A minibinder for a DUF2764 domain-containing protein from Marinifilum

We begin with an 84-residue minibinder that rests its second and third helices, and a following loop, against a DUF2764 domain-containing protein from Marinifilum.

Starting design: MKMRAKKVLKKALKKKHVKKDKHVQKFIRLIIDKIDEGESEEEIRELLYPFLGVSQKIVDTNKFSEETKDEMKEIMEGIKKILN

Target: MANMIYLLSSLPSLSFDQHPPITMEEFLSDAKAQLGSGRFQKLESLDFKEVDTFNKDLKGFDKIMLQYRDDLKEIRKAKAENRTPGLMILSNDLVSKNPLECEKSIMKWQWDELSSLEAGENFTFTEILIYKLKLQILSRLESFQVEKGRQVLESVVNPKMKEDNS

From binder helix 2, His23 and Lys26 meet the target's Phe123 and Glu127, while Phe27 lies against its Ile5. From helix 3, Val54 and Lys57 sit on target Tyr6, and in the loop, Lys63 and Phe64 cover target Pro12. Every structure and outcome here is computed, not measured.

1. We first change Lys22 to Leu in binder helix 2, where the lysine only grazes target Ser13 and Glu118. The mutation is predicted to strengthen binding, and this becomes our working design. Leucine settles against Glu118, perhaps using the nonpolar stem of that side chain.

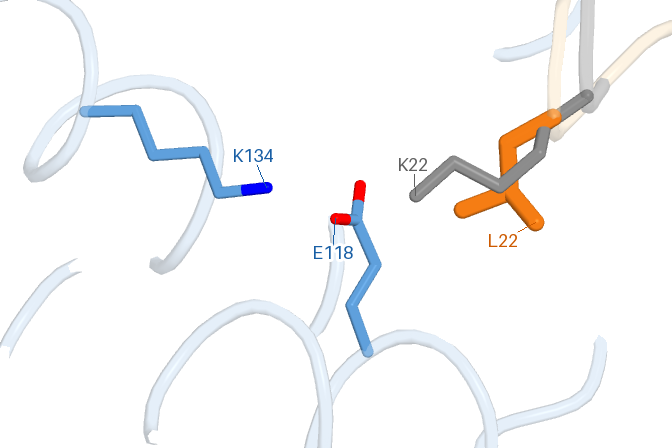
Lys22 to Leu, with the old side chain in gray, the new one in orange, and target Glu118 and Lys134 in blue. In every panel, a dashed line is a polar contact in that particular model; the text follows the consensus of the predictions, so the two can differ.

2. Next comes Pro50 to Leu in binder helix 3, where the proline has no lasting contact with the target. This comes out far ahead in the prediction, and we keep it. Leucine reaches target Ala2, Ile5 and Tyr6, although binder His23 loses a hydrogen bond to target Glu118. Covering this hydrophobic patch probably explains the gain, and removing a proline may also steady the helix.

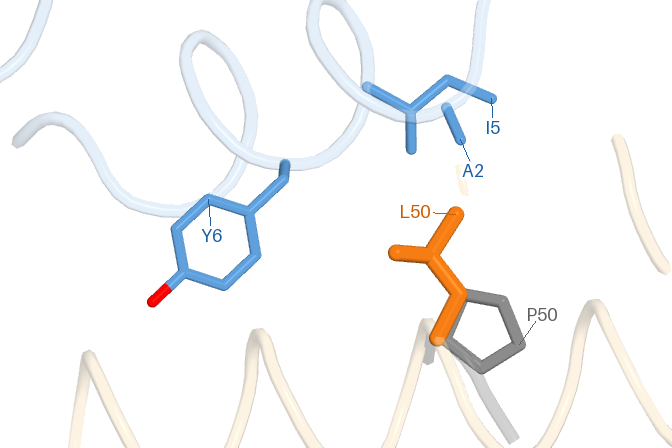
Pro50 to Leu, beside target Ala2, Ile5 and Tyr6.

3. This step pairs Phe27 to Tyr with Ile58 to Arg. The binder's phenylalanine rests on target Ile5, and its isoleucine, in helix 3, brushes Ser9 and Ser10. The pair is predicted to weaken binding greatly and is dropped. Tyrosine touches target Ile5, Ser9 and Phe123, and arginine hydrogen-bonds to the Ser9 backbone. Meanwhile, binder His23 trades its bonds to target Ser9 and Glu127 for the backbone of Leu8 and Leu11. The larger, more polar side chains may displace helix 2, but we cannot blame either alone.

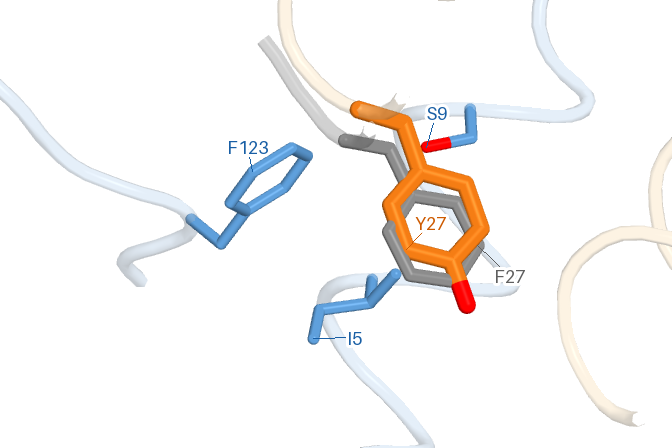
Phe27 to Tyr, with target Ile5, Ser9 and Phe123.

4. In the binder's loop we try Lys63 to Gln. The lysine lies along target Pro12, Ile22 and Glu26, forming a salt bridge with the last. Predicted binding is about the same, so lysine stays. Glutamine keeps Pro12 and Ile22 but lets go of Glu26, suggesting that this salt bridge adds little.

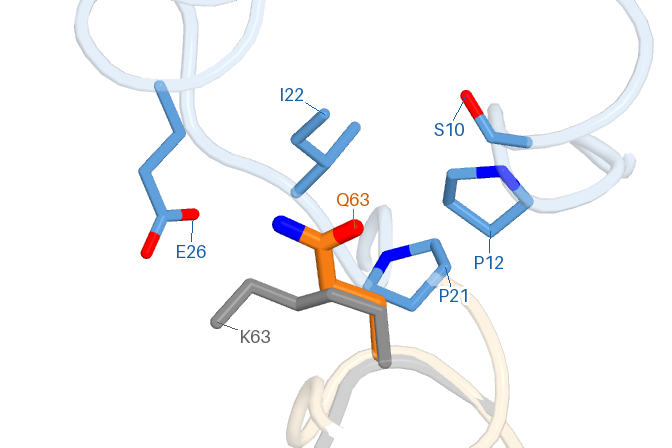
Lys63 to Gln, near target Pro12, Ile22 and Glu26.

5. Back in binder helix 2, Leu30 to Asn replaces a side chain that leans on target Phe123. The variant comes out behind in the prediction, and we retain leucine. Asparagine hydrogen-bonds to target Asn122 but leaves the aromatic ring. A polar bond that competes with water is probably poor payment for that hydrophobic contact.

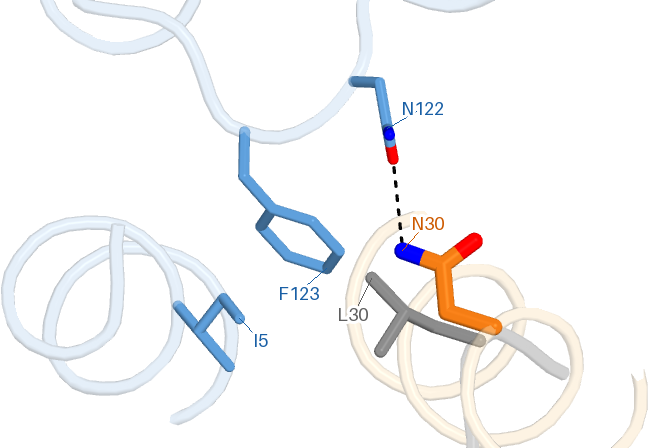
Leu30 to Asn, with target Ile5, Asn122 and Phe123.

6. Now we combine Phe27 to Glu with Val54 to Leu. The binder's phenylalanine touches target Ile5, and its valine sits against Tyr6 and Ser9. Predicted binding weakens sharply, and neither mutation is kept. The binder cannot be placed reliably, so there are no new contacts to read. A charge beside Ile5 could be costly, as could extra bulk in place of valine, but this step does not separate them.

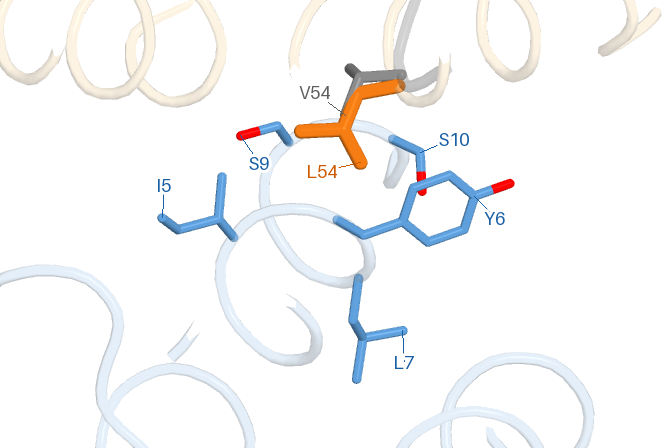
Val54 to Leu, laid onto the earlier design's pose, near target Ile5, Tyr6 and Ser9.

7. We turn to Leu50 to Phe, where the binder's leucine covers target Ala2, Ile5 and Tyr6. This falls far behind in the prediction, so leucine remains. The ring touches the same residues, but binder His23 loses its backbone hydrogen bond to target Ser9, and binder Lys57 its salt bridge with target Asp30. Plausibly, the bulky ring changes how the whole binder seats.

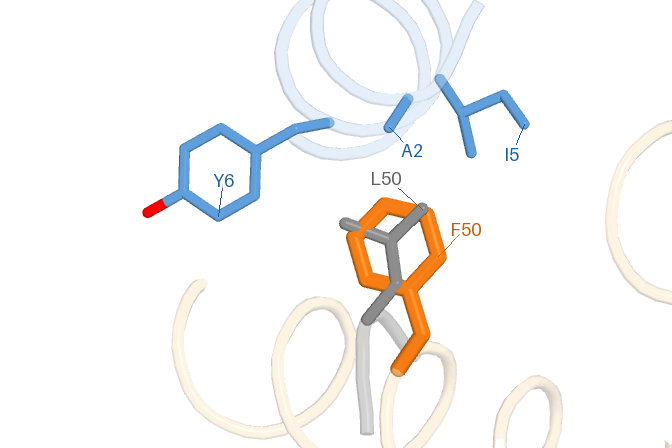
Leu50 to Phe, against target Ala2, Ile5 and Tyr6.

8. Lys63 to Phe revisits the binder lysine that lies over target Pro12, Ile22 and Glu26. The prediction comes out level, and the working design stands. Phenylalanine covers the same residues without the salt bridge, while contacts shift in helix 2, including binder His23 switching from target Glu127 to Glu118. Again, the lysine's charge appears dispensable.

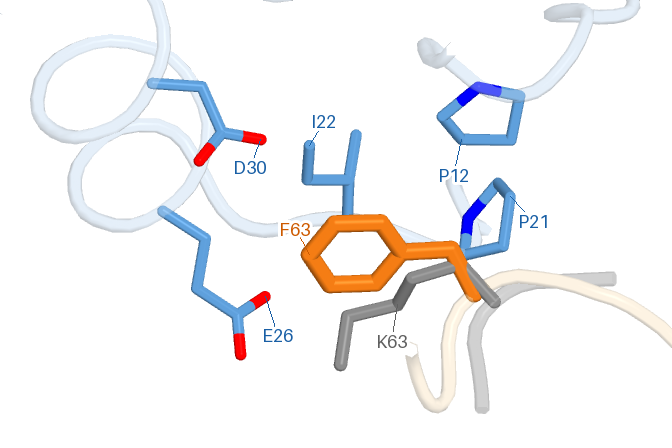
Lys63 to Phe, with target Pro12, Ile22 and Glu26.

9. Next door, Phe64 to Tyr adds a hydroxyl to a binder ring that rests on target Ser10, Leu11 and Pro12. Predicted binding hardly moves, and we stay with phenylalanine. Tyrosine keeps Pro12 and hydrogen-bonds to the Leu11 backbone, while binder Lys63 slips off target Pro12. The new bond may simply offset the lost packing.

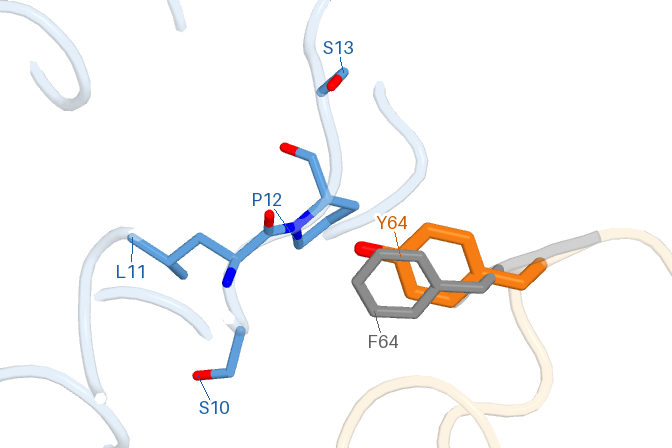
Phe64 to Tyr, beside target Ser10, Leu11 and Pro12.

10. Here we make Lys26 to Tyr and Val54 to Arg together. The binder's lysine touches target Phe123, forms a salt bridge with Glu127 and bonds to the backbone of Glu118 and Glu121. Its valine meets target Tyr6 and Ser9. The pair comes out far behind in the prediction and is set aside. No dependable arrangement of the complex emerges. Losing the lysine's polar network could hurt, and so could crowding at the valine's site.

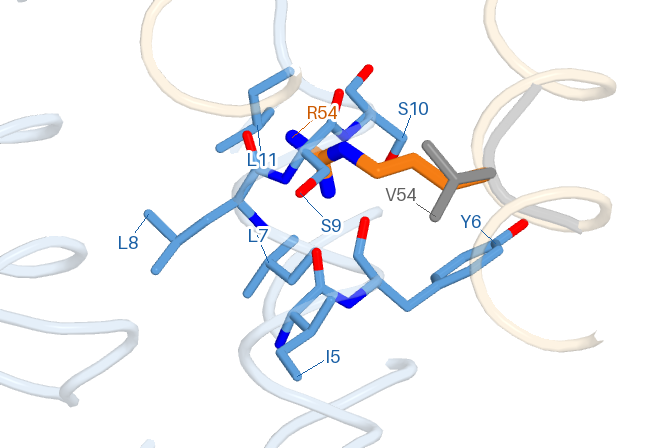
Val54 to Arg, laid onto the earlier design's pose, with target Ile5 through Leu11.

11. We then take Val54 to Arg alone, replacing the binder's small contact with target Tyr6 and Ser9. It is predicted to weaken binding greatly, and valine stays. Once more the binder finds no trustworthy placement, probably because a long, charged side chain does not fit this close approach. Arginine is thus enough to account for the previous result, leaving the effect of Lys26 to Tyr unknown.

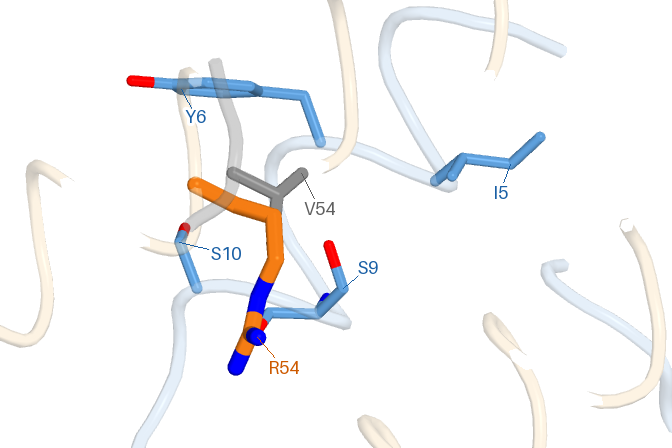
Val54 to Arg, with target Ile5, Tyr6, Ser9 and Ser10.

12. Phe64 to Trp enlarges the binder ring lying over target Ser10, Leu11 and Pro12. The prediction is essentially unchanged, and we do not carry it forward. Tryptophan holds those contacts and adds a hydrogen bond to the Ser10 backbone, while binder Lys63 loses target Ile22. This site seems to accept different aromatic rings without much preference.

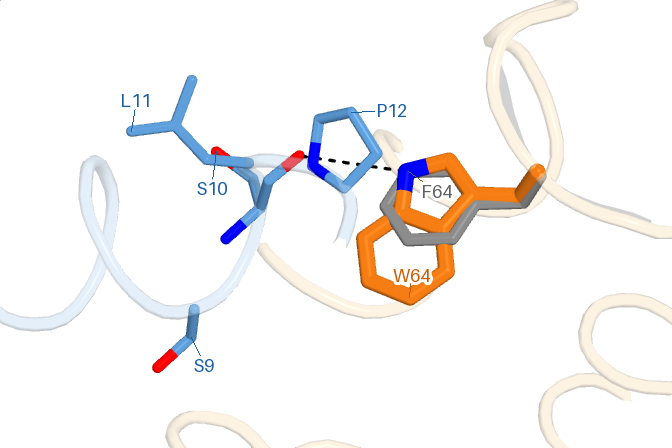
Phe64 to Trp, near target Ser10, Leu11 and Pro12.

13. This step joins Asp21 to Ala with Phe27 to Leu. The aspartate, in the binder loop before helix 2, skims target Ser13, and the phenylalanine rests on target Ile5. Together they are predicted to weaken binding, so both are dropped. Alanine still skims Ser13 and leucine still meets Ile5. Elsewhere, binder His23 gains packing against target Ser9, but binder Leu30 loses target Phe123. That loss may matter, as in step 5, though neither mutation is isolated.

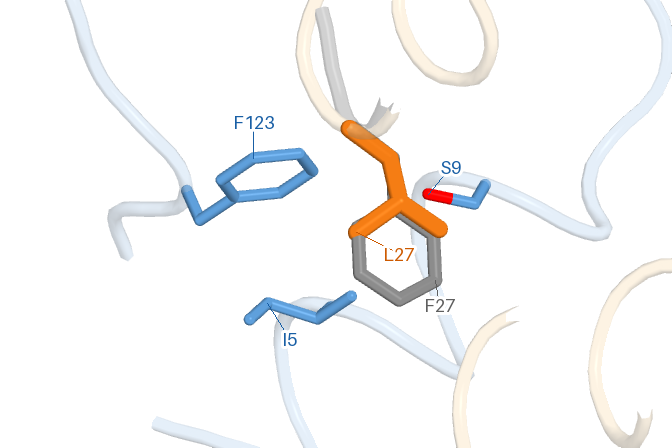
Phe27 to Leu, with target Ile5, Ser9 and Phe123.

14. We next pair Asp21 to Gln with Leu22 to Lys, restoring that starting lysine. The binder's aspartate scarcely reaches target Ser13, and its leucine lies against Glu118. The pair comes out ahead in the prediction and enters the working design. Glutamine hydrogen-bonds to the backbone of target Ser13, and the backbones of binder Lys20 and Lys22 also bond to that serine. Lys22 forms a salt bridge with target Glu118, despite the like charge of target Lys134 nearby. Since leucine beat lysine in step 1, the benefit probably depends on context, perhaps with glutamine drawing the loop into place.

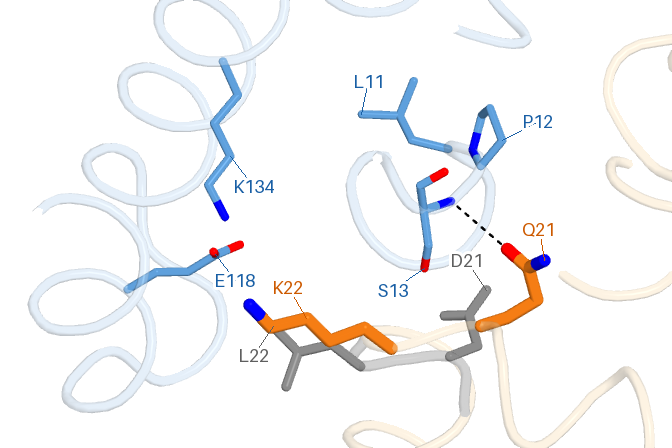
Asp21 to Gln and Leu22 to Lys, with target Ser13, Glu118 and Lys134.

15. Now Lys20 to Arg accompanies Leu50 to Tyr. The binder's lysine bonds through its backbone to target Ser13, and its leucine covers Ala2, Ile5 and Tyr6. The variant lands far behind in the prediction and is not kept. Arginine preserves the backbone bond, and tyrosine keeps the patch while adding a hydrogen bond to the target's Ala2 backbone. These contacts do not explain the loss, although step 7 makes the aromatic ring the likelier cause.

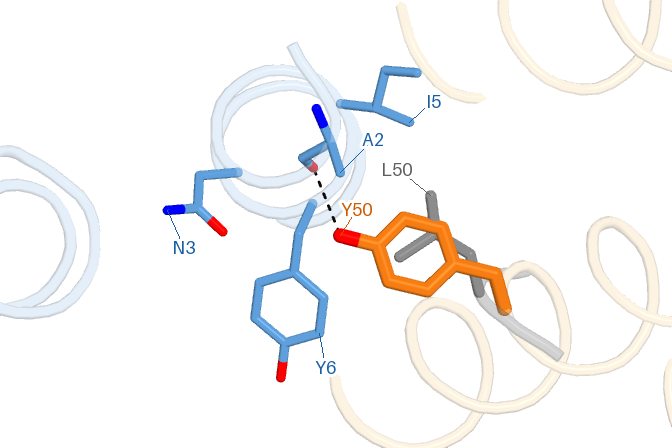
Leu50 to Tyr, beside target Ala2, Asn3, Ile5 and Tyr6.

16. With His23 to Tyr, we replace a binder residue that nestles against target Leu8 and Phe123, hydrogen-bonds to Glu127 and reaches Ser9 through its backbone. Predicted binding stays about even, so histidine remains. Tyrosine preserves these interactions and adds a hydrogen bond to target Glu118, while binder Lys63 gains a salt bridge with target Asp30. Either polar ring seems able to serve here, and the extra contacts bring no evident benefit.

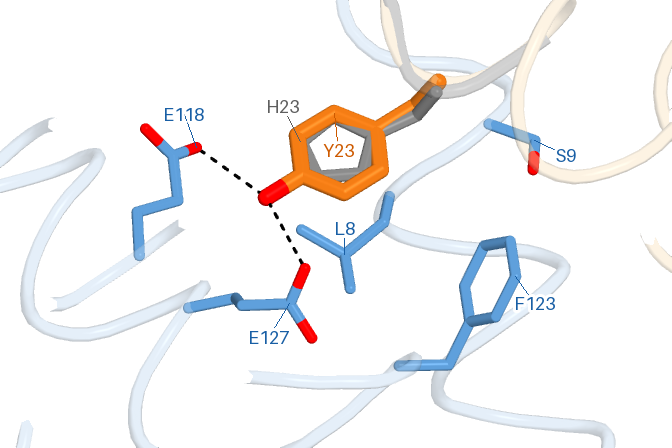
His23 to Tyr, among target Leu8, Ser9, Glu118, Phe123 and Glu127.

The best design overall is the one from step 14, which comes out far ahead of the start in the prediction and has a confidently modelled interface. Its net mutations are Asp21 to Gln and Pro50 to Leu.

Final design: MKMRAKKVLKKALKKKHVKKQKHVQKFIRLIIDKIDEGESEEEIRELLYLFLGVSQKIVDTNKFSEETKDEMKEIMEGIKKILN

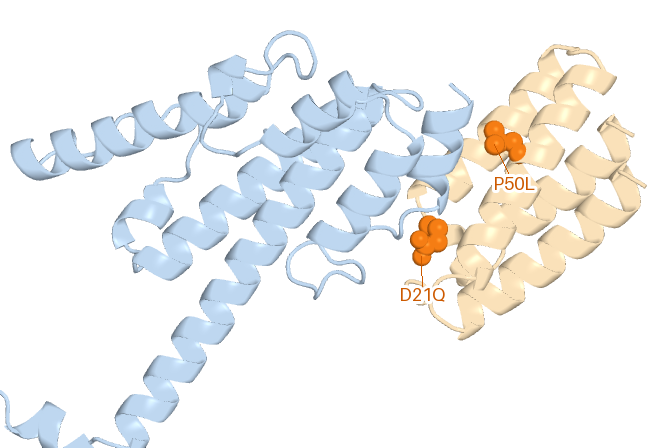
The whole final complex, with the target in pale blue, the binder in pale orange, and side chains that differ from the start as orange spheres.

So what does this target want? The predictions favor well-fitted hydrophobic side chains: binder Leu50 on target Ala2, Ile5 and Tyr6, a small Val54 against target Tyr6 and Ser9, and Leu30 on target Phe123. Binder Phe27 is sensible to retain, although it is only ever changed alongside another residue.

Around that core, they favor polar partners: binder Gln21 and Lys22 together at target Ser13 and Glu118, and a hydrogen-bonding ring, histidine or tyrosine, at position 23. Binder Lys26 and Lys57 pair with target Glu127 and Asp30, though neither is tested alone. The later binder loop is more forgiving, accepting lysine, glutamine or phenylalanine at 63 and phenylalanine, tyrosine or tryptophan at 64. The predictions argue against proline or an aromatic ring at binder position 50, arginine at 54, and trading the hydrophobic contact at 30 for a hydrogen bond.